# Changes to an antibody Fv against the SMAP1 Arf-GAP domain

A loop glutamate, held by a salt bridge and hydrogen bonds from the starting antibody's light chain, marks this site on the Arf-GAP domain of human stromal membrane-associated protein 1 (SMAP1). All structures and effects described here are predictions from a structural model, and none has been verified by experiment.

Target sequence: QLILSKLLREEDNKYCADCEAKGPRWASWNIGVFICIRCAGIHRNLGVHISRVKSVNLDQWTAEQIQCMQDMGNTKARLLYEANLPENFRRPQTDQAVEFFIRDKYEKKKYYDKNAIAI

Starting Fv: VH: EVQLVQSGAEVKKPGSSVKVSCKASGGTFKKYNYSWVRQAPGQGLEWMGVIIPLIDKTNYAQKFQGRVTITADESTSTAYMELSSLRSEDTAVYYCARGSLLRPGSLAEYWGQGTLVTVSS VL: NFMLTQPHSVSESPGKTVTISCTRSSGDIESSGVQWYQQRPGSAPTTVIYENNKRPSGVPDRFSGSIDSSSNSASLTISGLKTEDEADYYCQSGSRGKYRAVFGGGTKLTVL

Predicted structure:
Amino acid sequence: QLILSKLLREEDNKYCADCEAKGPRWASWNIGVFICIRCAGIHRNLGVHISRVKSVNLDQWTAEQIQCMQDMGNTKARLLYEANLPENFRRPQTDQAVEFFIRDKYEKKKYYDKNAIAI
Amino acid sequence: EVQLVQSGAEVKKPGSSVKVSCKASGGTFKKYNYSWVRQAPGQGLEWMGVIIPLIDKTNYAQKFQGRVTITADESTSTAYMELSSLRSEDTAVYYCARGSLLRPGSLAEYWGQGTLVTVSS
Amino acid sequence: NFMLTQPHSVSESPGKTVTISCTRSSGDIESSGVQWYQQRPGSAPTTVIYENNKRPSGVPDRFSGSIDSSSNSASLTISGLKTEDEADYYCQSGSRGKYRAVFGGGTKLTVL
């Protein structure tokens, strides 16, 4: 819990990894990102083989799960999962557009860095 | 206090190589990207490439692909740029620049003082 | 690939306001982001605007940045001009997520 609170004070983790809403309090611990409650709901619909969602404050965390968050975080995840965004990309704001973006990003890995080693 | 301190001026012959260092202080070295930018006498700024130590990744401008190598040594908080097969057109001041990984497309929050490289016979 | 186009020079009197334009040839300038650098003679560049319109700590609020999406251009506006503002000014933009940067050709600001 102290480690997660410290991670959330880092500048990149103060905004949802997907929609940039301020103050995320949810996480996908296997991907290693902090996300807002709306995006967390969308991540749950992807399935546990893609994204495993926890509340930072309300759920129990294992040392392994905390280590995943320490090893990744929102900055590194953006560099990997948003490496190939289109030039005219604008961050989606409506629920439907955000859902399509999250599926493209994590389920399809449409924007993933093609030269990165899989995590 | 953020500082980027570059190695001193160099005079090189055509066909040789130069390696310029950029020692960074302030903040955690790997949480930033490090770019190299050059400026020929009387000319504008020209981006050469970048290293992103956090994901061990480099990217070079097409003009310099094959001649430039950008590296980083986290243990000394130092970025390096090596330019090979030097020509007289490579005479320039070479700058390092530190950018935040949080800001897409951002090149520099801070700049080094510059390193003059003169290529002459 | 894309280019950034700036006027070669601009001039204005102390106390007045000047605007320096930066037009991007392709790709959306607003979402890619624009930085502005000031370079005084004999000195390294310094950042005066980042992310279109934000100022680093220590940069006076008389420096401002803006975007005109319809012309795909950015502007640096300097109000209350001082002789110390005489410098070359470069805009810079990049490709989102591609780890690349492009500079404009630079604009020499003369304060008469």

Numbering is sequential along each chain, and binder residues are labelled heavy or light. At the start, that glutamate, target E87, meets light R24, S31 and S95, while light D28 pairs with target R90. On the neighbouring target helix, heavy L54 rests on K76, and heavy I55 on K76, L79 and L80. Heavy K31 and K57 form salt bridges with target E10 and D113, respectively. Each mutant is made from the best design so far, called the parent, and compared with it.

## Light Y99L

Compared with the parent, light Y99L produces looser predicted binding. In CDR-L3, the tyrosine hydrogen-bonds to the backbone of target L79, which a leucine side chain cannot do. Losing the polar group may be the cause, although the mutant has no reliable pose to confirm it. The parent stays.

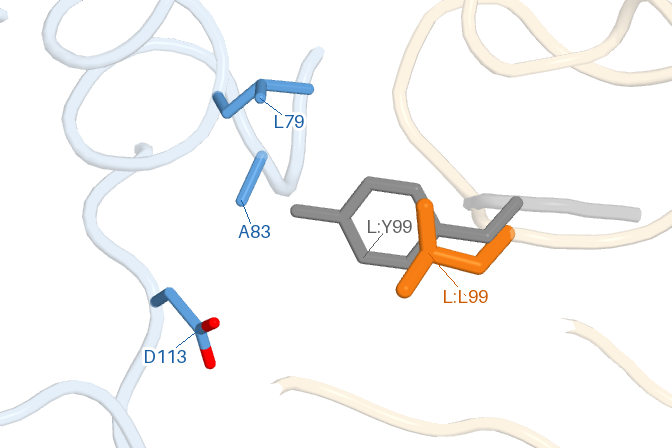
Light Y99L near target L79, A83 and D113, with the old side chain in gray, the new one in orange and target residues in blue. Here and below, any dashes link polar atoms that lie close in one sampled model; only those that persist from model to model count as bonds in the text.

## Heavy I55V + light D28S + light Y99F

There is reason to expect that heavy I55V + light D28S + light Y99F makes binding weaker. Valine shortens the side chain lying on the target helix, serine removes the charge paired with target R90, and phenylalanine lacks tyrosine's hydroxyl. The complex cannot be modelled with confidence, and no single change can be blamed. All are dropped.

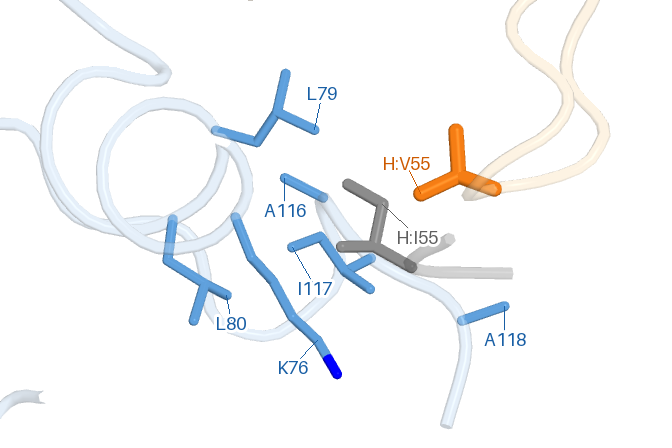
Heavy I55V with target K76, L79, L80 and A116 to A118.

## Heavy K31R

With heavy K31R, the Fv is expected to bind less tightly. The CDR-H1 lysine forms a salt bridge with target E10, and arginine keeps the positive charge. With the mutant's placement uncertain, the contacts do not explain the loss. Lysine is retained.

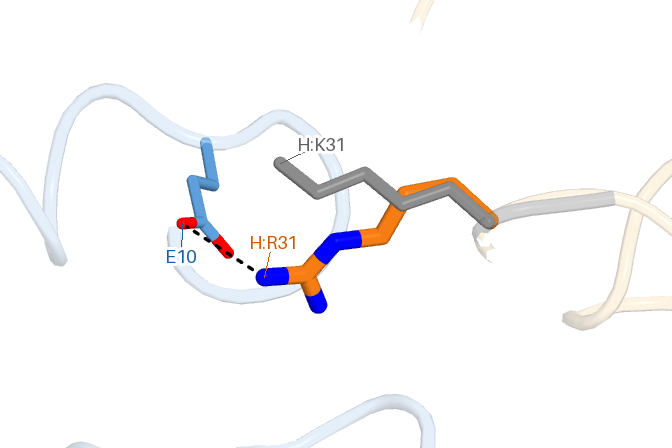
Heavy K31R beside target E10.

## Light S32L

For light S32L, the prediction is enhanced binding. The CDR-L1 serine only grazes target E87, whereas leucine packs against it. Glutamate has a hydrocarbon stem beneath its charge, and covering that stem plausibly supplies the gain. This mutant becomes the parent.

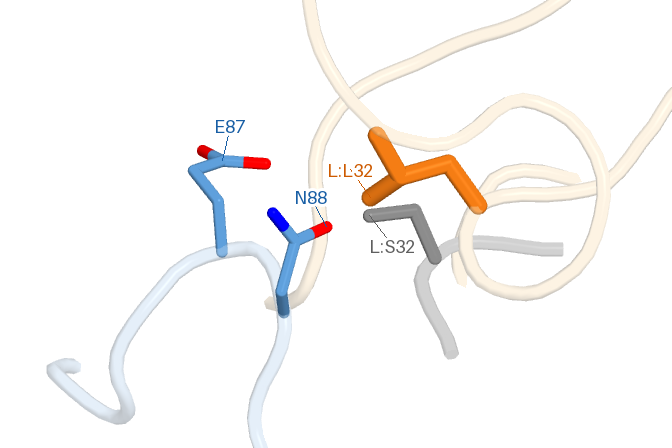
Light S32L with target E87 and N88.

## Heavy K31N + light R96H + light G97W

When introduced together, heavy K31N + light R96H + light G97W are predicted to impair binding severely. In the parent, light R96 lies against target L85 and makes a backbone hydrogen bond to target E87, while light G97 just reaches target A83. The mutant yields no dependable pose. Tryptophan may crowd the interface or distort CDR-L3, but its effect cannot be separated from the other changes. The parent stands.

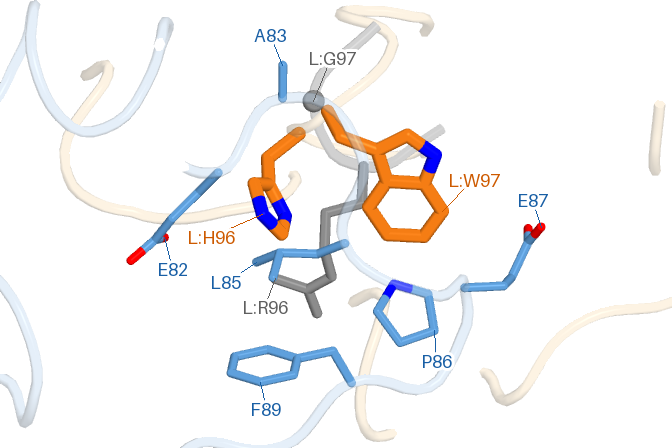
Light R96H + G97W with target E82, A83, L85, P86, E87 and F89.

## Light S95H

Set against the parent, light S95H produces roughly equivalent predicted binding. This CDR-L3 serine now makes only marginal contact with target E87, whereas histidine both hydrogen-bonds to it and packs against it. Light E30 gains a salt bridge with target R90, and light S31 and Y99 bond to the target backbone, but heavy L101 leaves target L79. The added contacts bring no clear benefit, and the change is not kept.

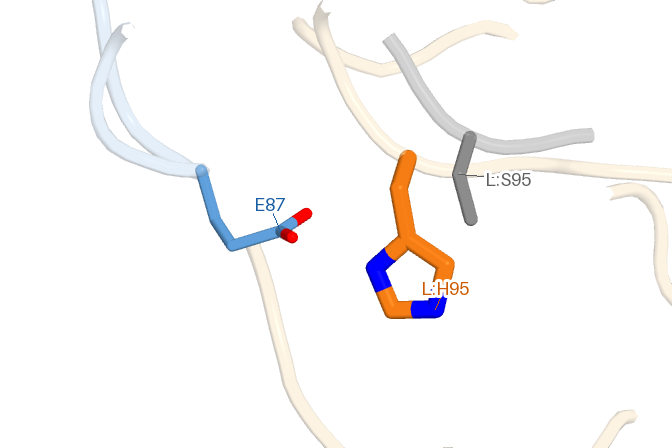
Light S95H beside target E87.

## Heavy N33S + light K98F + light Y99K

There is reason to expect that heavy N33S + light K98F + light Y99K makes binding much stronger. Light K98 has no stable partner on the target, but the phenylalanine replacing it packs against target L79. Light 99, which rests on that leucine as tyrosine, hydrogen-bonds to target N84 as lysine. Light R96 also gains a bond to the backbone of target P86, while heavy 33 makes no lasting contact in either form.

CDR-L3 thus appears better matched to the surface, with a ring on the leucine and a hydrogen-bond donor at the asparagine. The credit belongs to the combination, which becomes the parent.

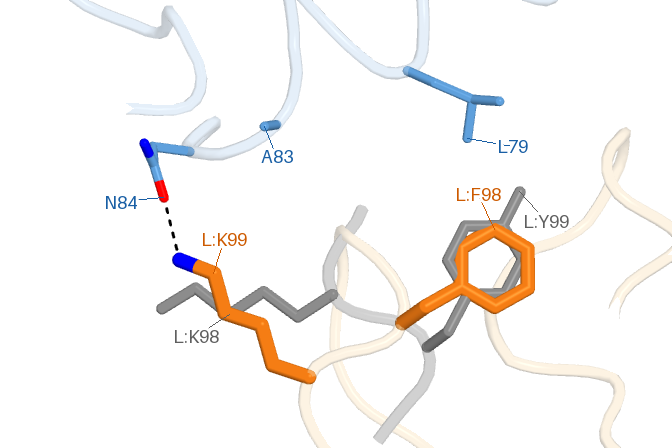
Light K98F + Y99K with target L79, A83 and N84, the old binder laid onto the new pose.

## Light R96F

With light R96F, the Fv is expected to bind more tightly. Arginine contacts target L85 and bonds to the backbone of target P86. Phenylalanine gives up that bond but lies against target L85, P86 and F89. These loop residues form a nonpolar patch that probably suits an aromatic ring better than a charged group. The change is carried forward.

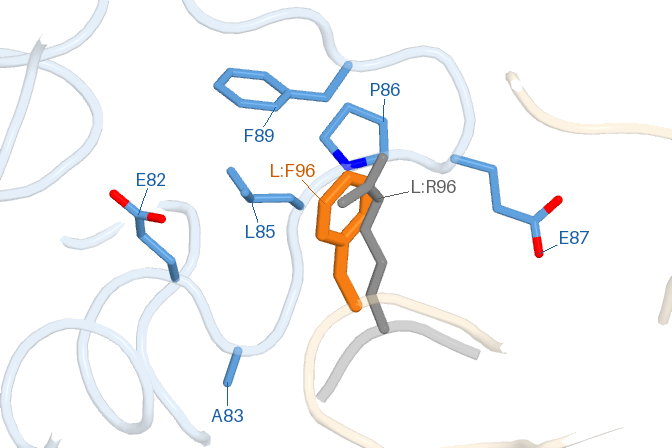
Light R96F with target E82, A83, L85, P86, E87 and F89.

## Heavy I52M

For heavy I52M, the prediction is slightly reduced binding. The CDR-H2 isoleucine sits against target L79, which methionine scarcely reaches. Heavy L54 gains contact with target T75, and heavy L102 trades target E11 for T75 and R78. The stiffer, branched isoleucine may cover the leucine better, and it is retained.

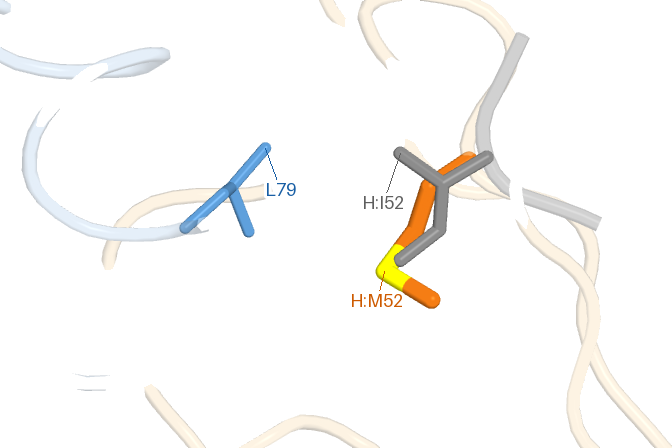
Heavy I52M beside target L79.

## Light D28Y

When introduced into the parent, light D28Y has essentially no effect on predicted binding. The salt bridge from CDR-L1 to target R90 gives way to packing against target N88 and R90, and light E30 takes over the charge pairing. Heavy K57 and light K99 gain packing on their existing partners, while light F96 loses target P86. Gains and losses seem to cancel, and the parent stays.

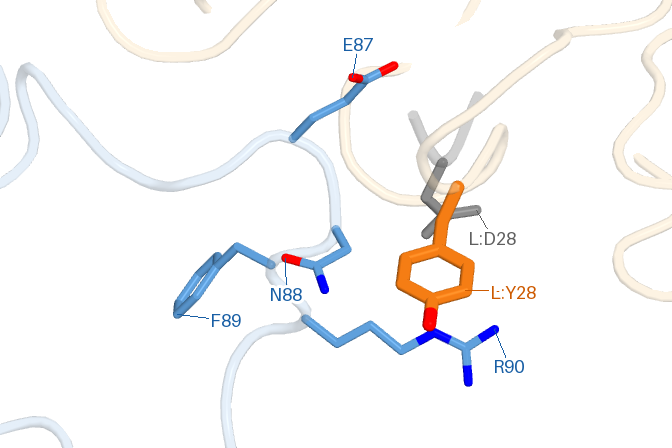
Light D28Y with target E87, N88, F89 and R90.

## Heavy K57H + light G27Q + light D28W

Relative to the parent, heavy K57H + light G27Q + light D28W produces looser predicted binding. Where glycine only brushes target E87 and N88, glutamine packs against both and bonds to the latter's backbone. Tryptophan exchanges the salt bridge to target R90 for packing on target N88 and R90.

Histidine, however, loses the salt bridge to target D113 and rests on target N115. Heavy L54 also leaves target K76, and light F96 leaves target P86. A weaker hold by CDR-H2 could outweigh the new contacts, but no mutant isolates it. None of the changes is kept.

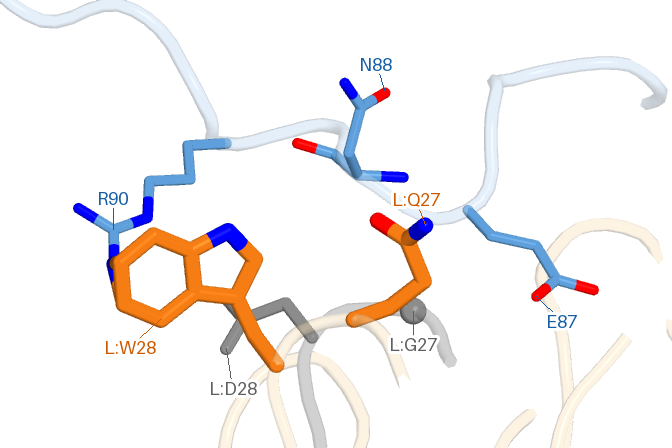
Light G27Q + D28W with target E87, N88 and R90.

## Light F96L

There is reason to expect that light F96L makes binding much weaker. Leucine keeps contact with target L85 but no longer reaches target P86 or F89. Light D28 also loses its salt bridge, while heavy K57 gains packing on target D113. Hydrophobicity alone seems insufficient here, as the patch probably needs the breadth of the phenyl ring. Phenylalanine stays.

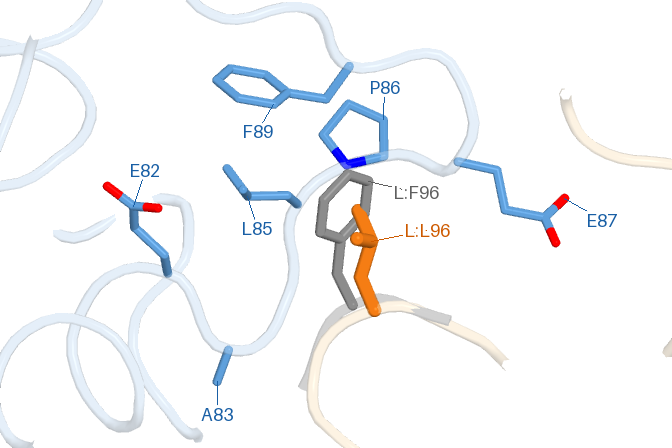
Light F96L with target E82, A83, L85, P86, E87 and F89.

## Light G27H

With light G27H, the Fv is expected to bind slightly less tightly. Histidine packs against target E87, which glycine hardly meets, but light D28 loses its bridge to target R90 and light F96 loses target P86. Similar losses are tolerated in light D28Y, so the difference may be that no replacement salt bridge forms here. Glycine is retained.

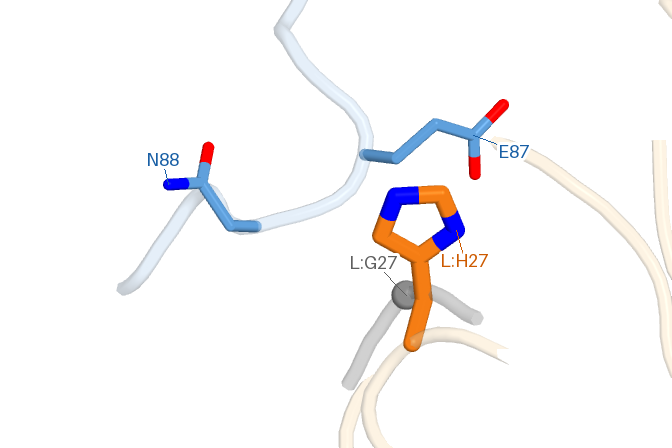
Light G27H with target E87 and N88.

## Light S31E

For light S31E, the prediction is essentially unchanged binding. The CDR-L1 serine lightly touches target F89 and R90, whereas glutamate packs against both and bonds to the backbone of target R91. Elsewhere, heavy R103 comes close to target R78, and repulsion between them may offset the gain. The change is not adopted.

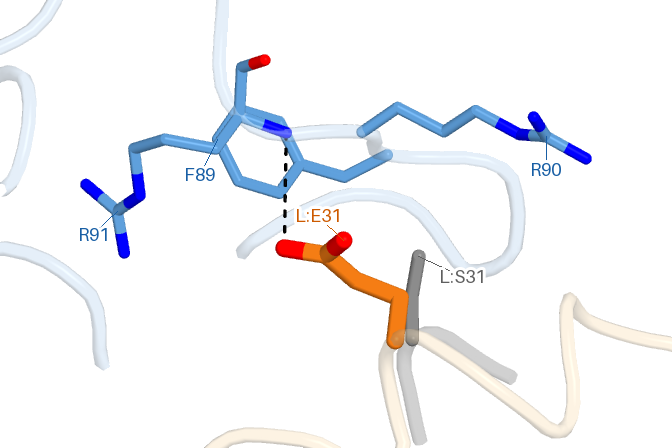
Light S31E with target F89, R90 and R91.

## Heavy N33S with light S32L + R96F + K98F + Y99K

The best design overall carries heavy N33S with light S32L + R96F + K98F + Y99K. It is predicted to bind far better than the starting Fv, and its interface is modelled with confidence.

Final Fv: VH: EVQLVQSGAEVKKPGSSVKVSCKASGGTFKKYSYSWVRQAPGQGLEWMGVIIPLIDKTNYAQKFQGRVTITADESTSTAYMELSSLRSEDTAVYYCARGSLLRPGSLAEYWGQGTLVTVSS VL: NFMLTQPHSVSESPGKTVTISCTRSSGDIESLGVQWYQQRPGSAPTTVIYENNKRPSGVPDRFSGSIDSSSNSASLTISGLKTEDEADYYCQSGSFGFKRAVFGGGTKLTVL

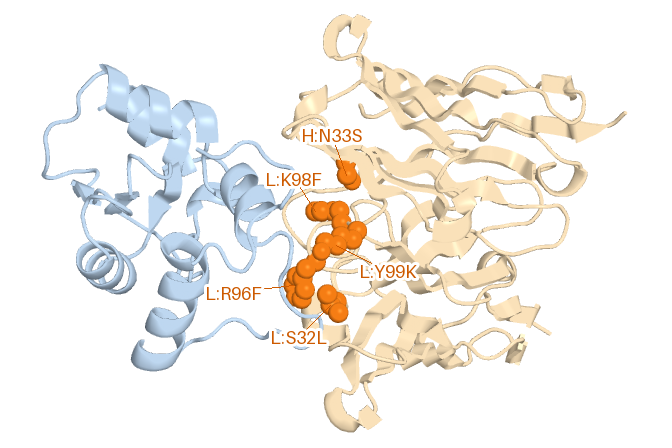
The whole final complex, with the target in pale blue, the binder in pale orange and side chains that differ from the start as orange spheres.

## What this target wants from a binder

The predictions favor nonpolar cover on two target surfaces. The patch formed by L85, P86 and F89 prefers phenylalanine at light 96 over arginine or leucine. The helix bearing T75, K76 and L79 takes branched aliphatic side chains at heavy 52, 54, 55 and 101, along with a ring at light 98. That ring and the lysine at light 99, which bonds to target N84, are supported only as a set with heavy N33S.

Beside target E87, leucine is favored over serine at light 32. Salt bridges complete the modelled interface, from light R24, light D28 and heavy K57 to target E87, R90 and D113, respectively, although tyrosine serves about as well at light 28.

The predictions argue against losing the ring at light 96 and, mildly, against methionine at heavy 52 or histidine at light 27. In the starting Fv, they also disfavor leucine at light 99 and arginine at heavy 31. Larger side chains at light 27, 28, 31 and 95 add contacts with the target loop without improving predicted binding, so a new contact is best judged alongside what shifts elsewhere.